Scientist: The target is the archaeal DNA-binding protein ENH51_05420.

Target sequence: MDELDALRKKRLAELQAQAGSEQAQAEQVAQAESQIKQILSQILTPESRSRLATIKMAKPEFASQVEMLLIQLVRSGQIQGKISDAQFKALLAKISTPKKDFNIRRV

Starting minibinder: SIEEELRKFAEKILRVLRKIIDKATKNPERSDKMIRYVRKMLKITIKELLKKGKSLETIKKVITLLVKKGLLEFIEEIQKSNN

Co-folded model of the target and the binder:
Amino acid sequence: MDELDALRKKRLAELQAQAGSEQAQAEQVAQAESQIKQILSQILTPESRSRLATIKMAKPEFASQVEMLLIQLVRSGQIQGKISDAQFKALLAKISTPKKDFNIRRV
Amino acid sequence: SIEEELRKFAEKILRVLRKIIDKATKNPERSDKMIRYVRKMLKITIKELLKKGKSLETIKKVITLLVKKGLLEFIEEIQKSNN
């Protein structure tokens, strides 16, 4: 068993043991939210953040896809500064265009 | 039911996560293990939040946050193992 698999098993066991602790869950959620907000604020203009907030209200699944893609792009180094709202809108259009995944769309 | 709706929502978010991590790694076994880990984590969390009487919207928010946190941790772990 490699170290990553062992860490994941340990974390799952800790999560199960903490199931009755509302404070532990709230802290974990707050930490995740703060971290994600910090990442997004470094790359999105205020206009783009407002646009994303509107999308979150109407299409939360799509908004999650956008946020995860942005996180990957920032952490991989493909984005190193703020992107313009025009660039953000182009990204939204590209993601919203239906693409067939080889394993999904055939049905 | 609320529980089934949350499971369908969680599976949709996991499919998105899979597409993203497949681009980040060329190892499908790592992707499979990550998705199984996150799915187990979500199952535990959804069950607990439903038991505590949390709303559908609150639980959906927590699901998306946990998946995004998992993505951050996955990318960091890949980068560390390459050093």

Colleague: All the structures and changes in binding here are computed predictions rather than measurements.

Scientist: What does K68N, in the binder's third helix, do?

Colleague: It is strongly disfavored by the calculation. The lysine lies against the target's I36, E67, M68 and I71 and forms a salt bridge with E67, though it also sits near the target's positive K56. With asparagine, no reliable binding arrangement emerges, perhaps because a short polar side chain cannot span that surface.

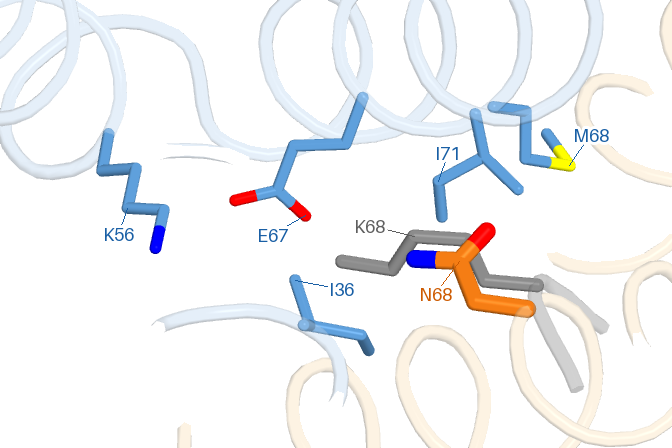
Binder K68N beside target I36, K56, E67, M68 and I71, with the old side chain gray, the new one orange and target residues blue. In every panel, a dashed line is a polar contact in that particular model; some don't hold up in repeat predictions, and the text doesn't count them.

Scientist: And F74T, in the same helix?

Colleague: Predicted affinity is far lower. The phenylalanine only grazes the target's R8, yet with threonine the binder cannot be placed with confidence. The contacts don't explain this; the ring may support the binder's own fold.

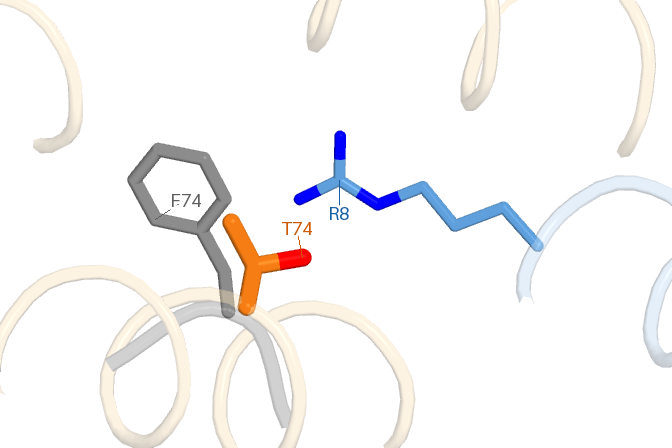
Binder F74T near target R8.

Scientist: What about E76R together with Q79R?

Colleague: The pair comes out behind in the prediction. Binder position 76 trades a faint contact with the target's R75 for one with Q35, while position 79 keeps its hydrogen bond to R75's backbone. Contacts elsewhere disappear, including binder L72 against target R75. Neither substitution can be blamed alone.

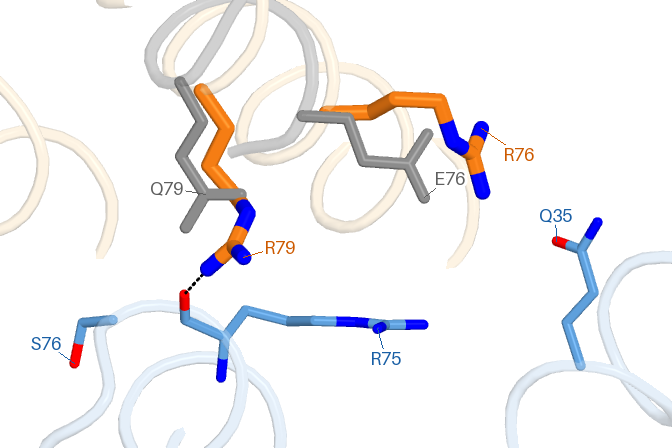
Binder E76R and Q79R with target Q35, R75 and S76.

Scientist: How does E48S fare, in the second helix?

Colleague: It is predicted to strengthen binding, and this variant becomes the current lead. Glutamate simply rests against the target's A19. Serine keeps that contact and adds hydrogen bonds to A19's backbone and the target's Q25, while binder L49 and K52 gain contacts nearby. A small hydroxyl side chain probably lets the helices fit more closely.

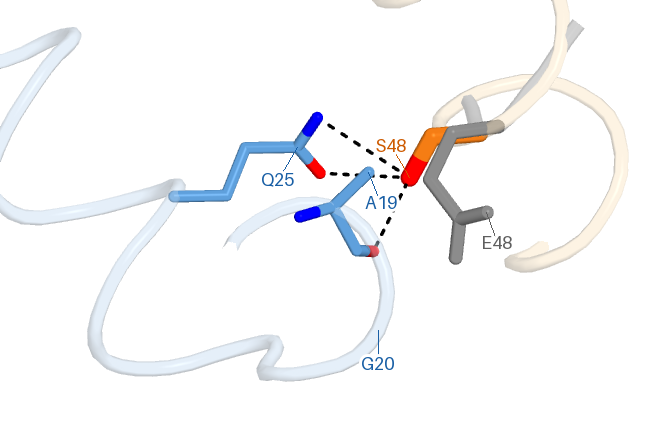
Binder E48S with target A19, G20 and Q25.

Scientist: With that serine in place, what does L65I do?

Colleague: The calculation favors it, so it joins the current lead. In the third helix, leucine meets the target's E33, whereas isoleucine also reaches V29 and A32. Branching nearer the backbone seems to suit this patch of target helix.

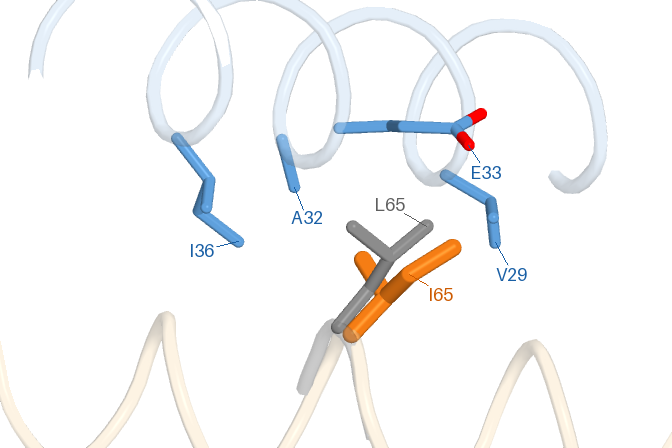
Binder L65I with target V29, A32, E33 and I36.

Scientist: What happens with M41S, in the second helix?

Colleague: Predicted affinity is about the same, and methionine stays. It nestles against the target's L15, while serine only brushes L12 and L15, so that hydrophobic contact appears dispensable.

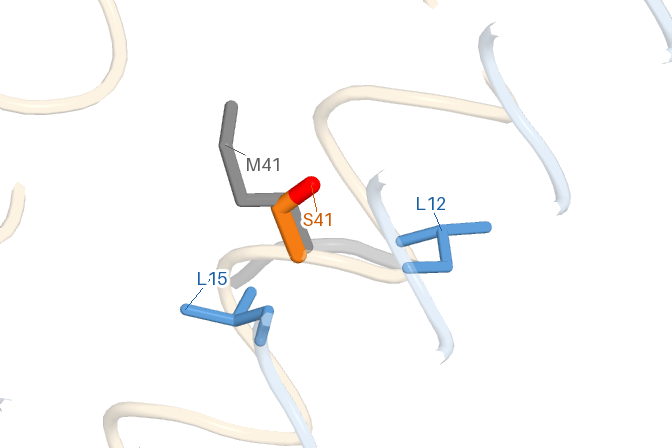
Binder M41S beside target L12 and L15.

Scientist: And reversing a charge with K68E?

Colleague: It comes out level in the prediction, so the current lead keeps lysine. Glutamate still lies along the target's I36, E67 and I71, but loses M68 and faces E67 with a like charge. New contacts from binder K69 and L72 may compensate, as may removing a positive charge near target K56. Given the asparagine result, length seems to matter more than the sign of the charge.

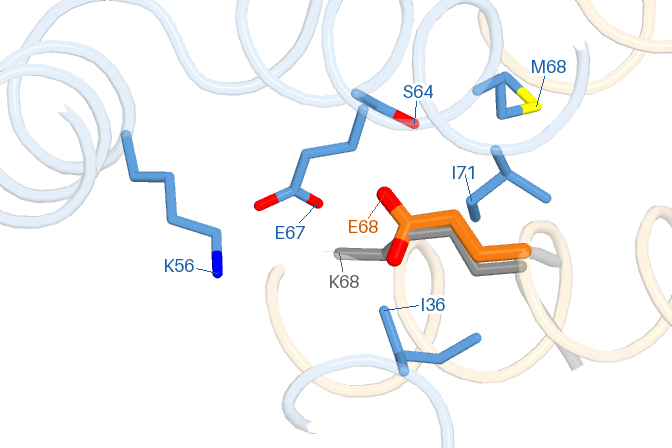
Binder K68E with target I36, K56, E67, M68 and I71.

Scientist: What about K61R, earlier in that helix?

Colleague: The calculation is essentially indifferent, and lysine remains. Either side chain forms a salt bridge with the target's E33, so arginine apparently adds little.

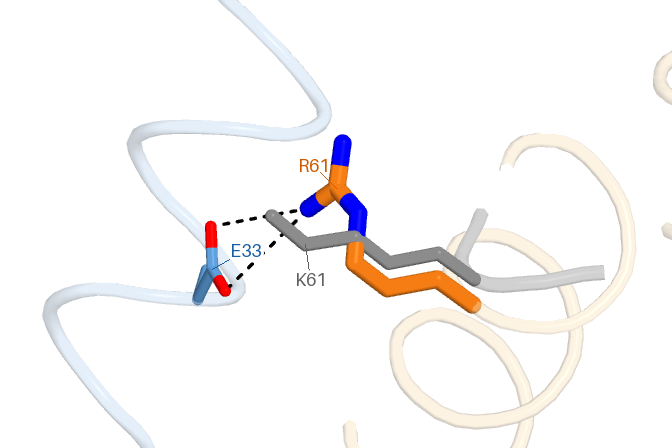
Binder K61R opposite target E33.

Scientist: Suppose I13V and L71K come together.

Colleague: They are expected to hurt badly. Binder I13, in the first helix, touches the target's E61, and binder L71 covers the target's M68 and I71. The variant has no dependable predicted complex. A charge on that hydrophobic patch is a plausible cause, but the valine's effect isn't separated from it.

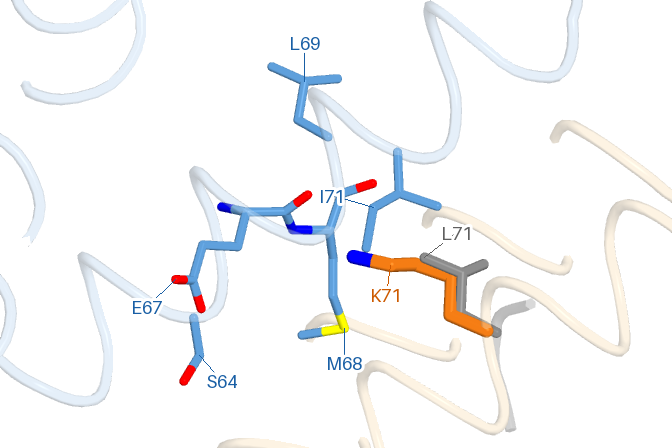
Binder L71K, laid onto the earlier design's pose, with target S64, E67, M68, L69 and I71.

Scientist: How about L17F with K52E?

Colleague: Together they are predicted to weaken binding. Binder L17 sits against the target's M68, which phenylalanine hardly reaches. Binder K52 donates hydrogen bonds to the target's Q25 and the backbone of A19; glutamate loses both and brings negative charge beside the target's E22. Either substitution could contribute.

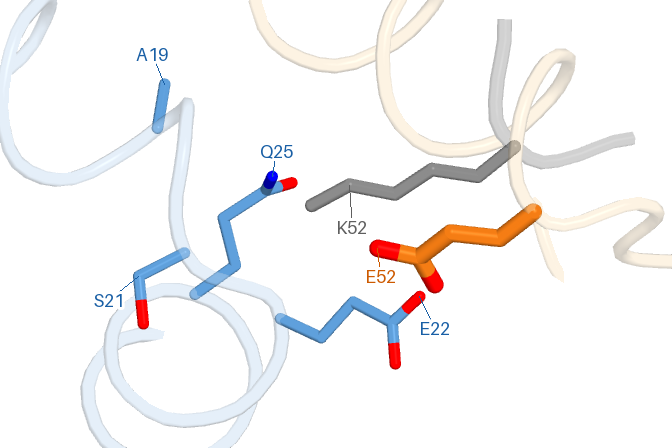
Binder K52E with target A19, S21, E22 and Q25.

Scientist: What does V67Q do, in the third helix?

Colleague: It comes out far behind in the prediction. Valine presses against the target's M68, and with glutamine the binder's placement becomes uncertain. A longer, polar side chain probably fits poorly among the hydrophobic residues surrounding that methionine.

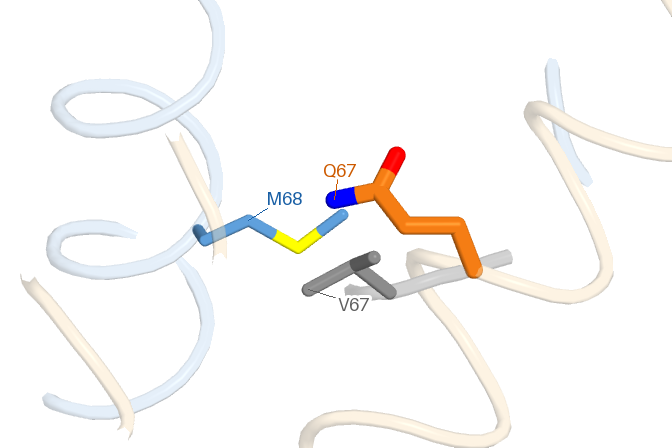
Binder V67Q beside target M68.

Scientist: And K33Y, in the second helix?

Colleague: Predicted affinity is lower. Lysine's salt bridge to the target's D5 gives way to a ring lying against target L7, R8 and R11, with a hydrogen bond to R8's backbone. Meanwhile, binder Y37 loses its packing against target R8 and L12. The new contacts seem not to repay those they displace.

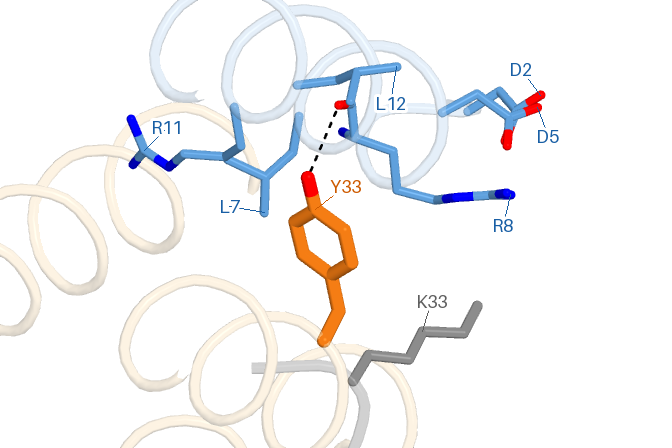
Binder K33Y with target D5, L7, R8, R11 and L12.

Scientist: What comes of V16I plus L72I?

Colleague: The pair is favored by the calculation, and both enter the current lead. Binder position 16 still contacts the target's Q65 and M68, now with a larger side chain. Position 72 keeps the target's Q35 and I39 but loses I71, and binder E76 gains a salt bridge to target R75. The fit may be subtly better, though neither substitution can take the credit alone.

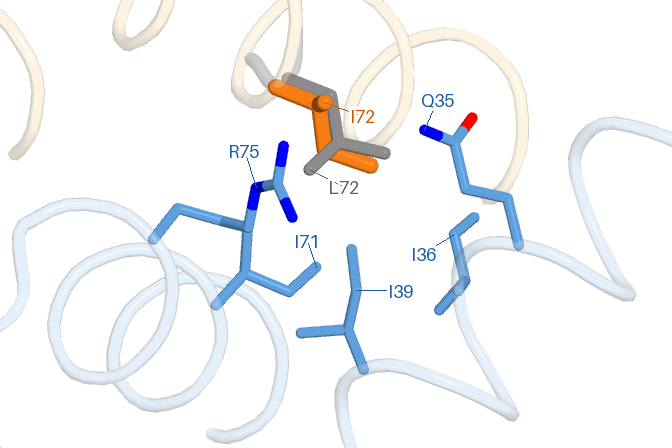
Binder L72I with target Q35, I36, I39, I71 and R75.

Scientist: What if that new isoleucine changes, as I72N?

Colleague: That is predicted to weaken binding greatly. Isoleucine leans on the target's Q35 and I39, while asparagine yields no trustworthy arrangement. Since leucine and isoleucine are both accommodated, the site appears to need a hydrophobic side chain.

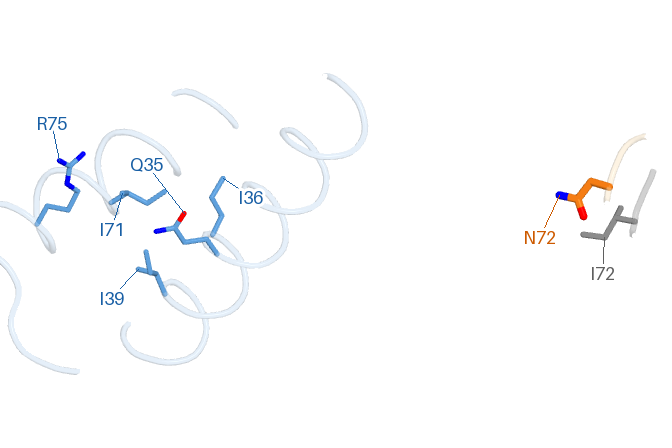
Binder I72N with target Q35, I36, I39, I71 and R75.

Scientist: How does I20A fare, in the first helix?

Colleague: The calculation disfavors it. Isoleucine fits against the target's M68 and Q72, and alanine scarcely reaches either, presumably leaving that space underfilled.

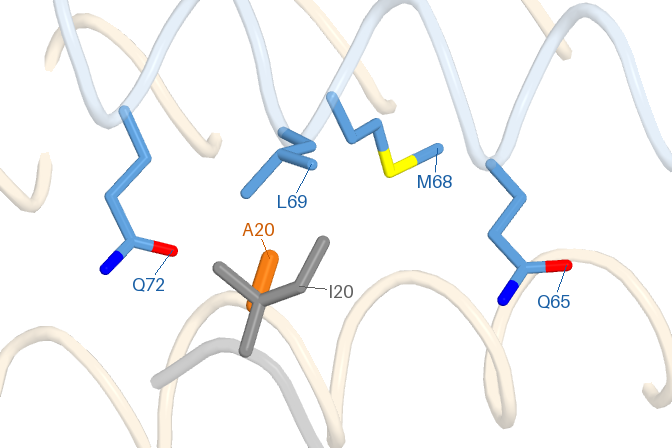
Binder I20A with target Q65, M68, L69 and Q72.

Scientist: And I20F combined with S48V?

Colleague: This variant is expected to hurt. Phenylalanine spreads over the target's Q65, M68 and L69, and its backbone hydrogen-bonds to Q72, but binder F9, I13 and L17 lose contacts. Valine lacks serine's hydroxyl and gives up the hydrogen bonds to target A19 and Q25. The cause could be a displaced first helix, those missing bonds, or both.

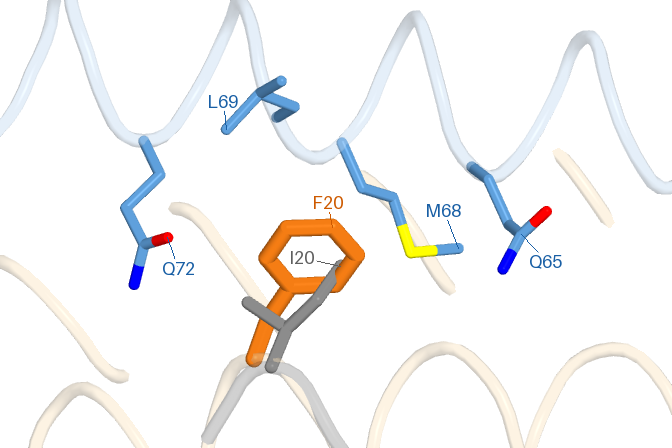
Binder I20F with target Q65, M68, L69 and Q72.

Scientist: What about K68I?

Colleague: It falls behind the current lead in the prediction. Isoleucine keeps contact with the target's I36 and E67 and exchanges I71 for M68, but cannot form the salt bridge. Glutamate lacks that bridge too and is tolerated, so a likelier explanation is that this site prefers a long, flexible chain with a charged tip.

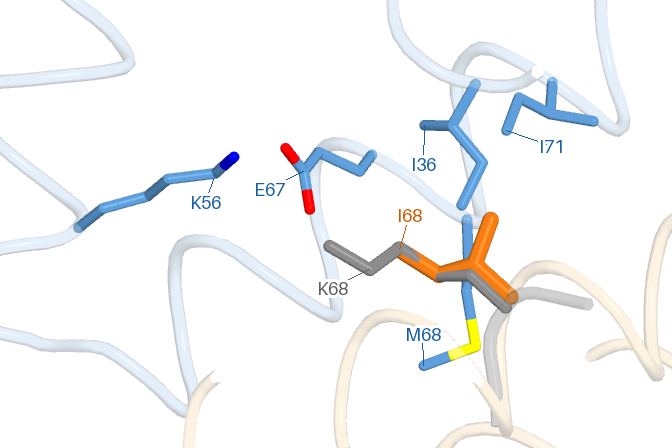
Binder K68I with target I36, K56, E67, M68 and I71.

Scientist: Which design is best overall?

Colleague: The one carrying V16I, E48S, L65I and L72I. Its predicted affinity is far higher than the starting design's, and its interface is modelled with confidence.

Final sequence: SIEEELRKFAEKILRILRKIIDKATKNPERSDKMIRYVRKMLKITIKSLLKKGKSLETIKKVITILVKKGLIEFIEEIQKSNN

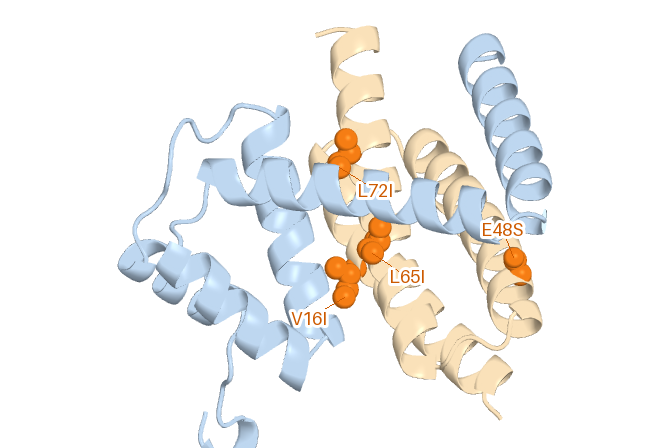
The whole final complex, with the target pale blue, the binder pale orange and side chains that differ from the start as orange spheres.

Scientist: So what does this target want from a binder?

Colleague: The predictions favor medium-sized hydrophobic side chains around the target's M68 and I71, supplied by binder I16, L17, I20, V67, L71 and I75. They also favor isoleucine at binder position 65, against target V29, A32 and E33, and a hydrophobic residue at 72, against target Q35 and I39.

Among the binder's polar positions, they favor a small hydrogen-bonding serine at 48, which shares target A19 and Q25 with binder K52, and a lysine at 33 to pair with target D5. Position 61 accepts lysine or arginine, and 68 accepts lysine or glutamate. Position 41 tolerates a smaller side chain.

The single substitutions most strongly disfavored put a polar amide at binder position 67 or 72, asparagine at 68, or threonine in place of F74, despite that ring's minimal target contact. The predictions also argue against shrinking I20, and suggest caution with a charge at 71 or new aromatic rings at the interface, although most of that caution rests on paired substitutions.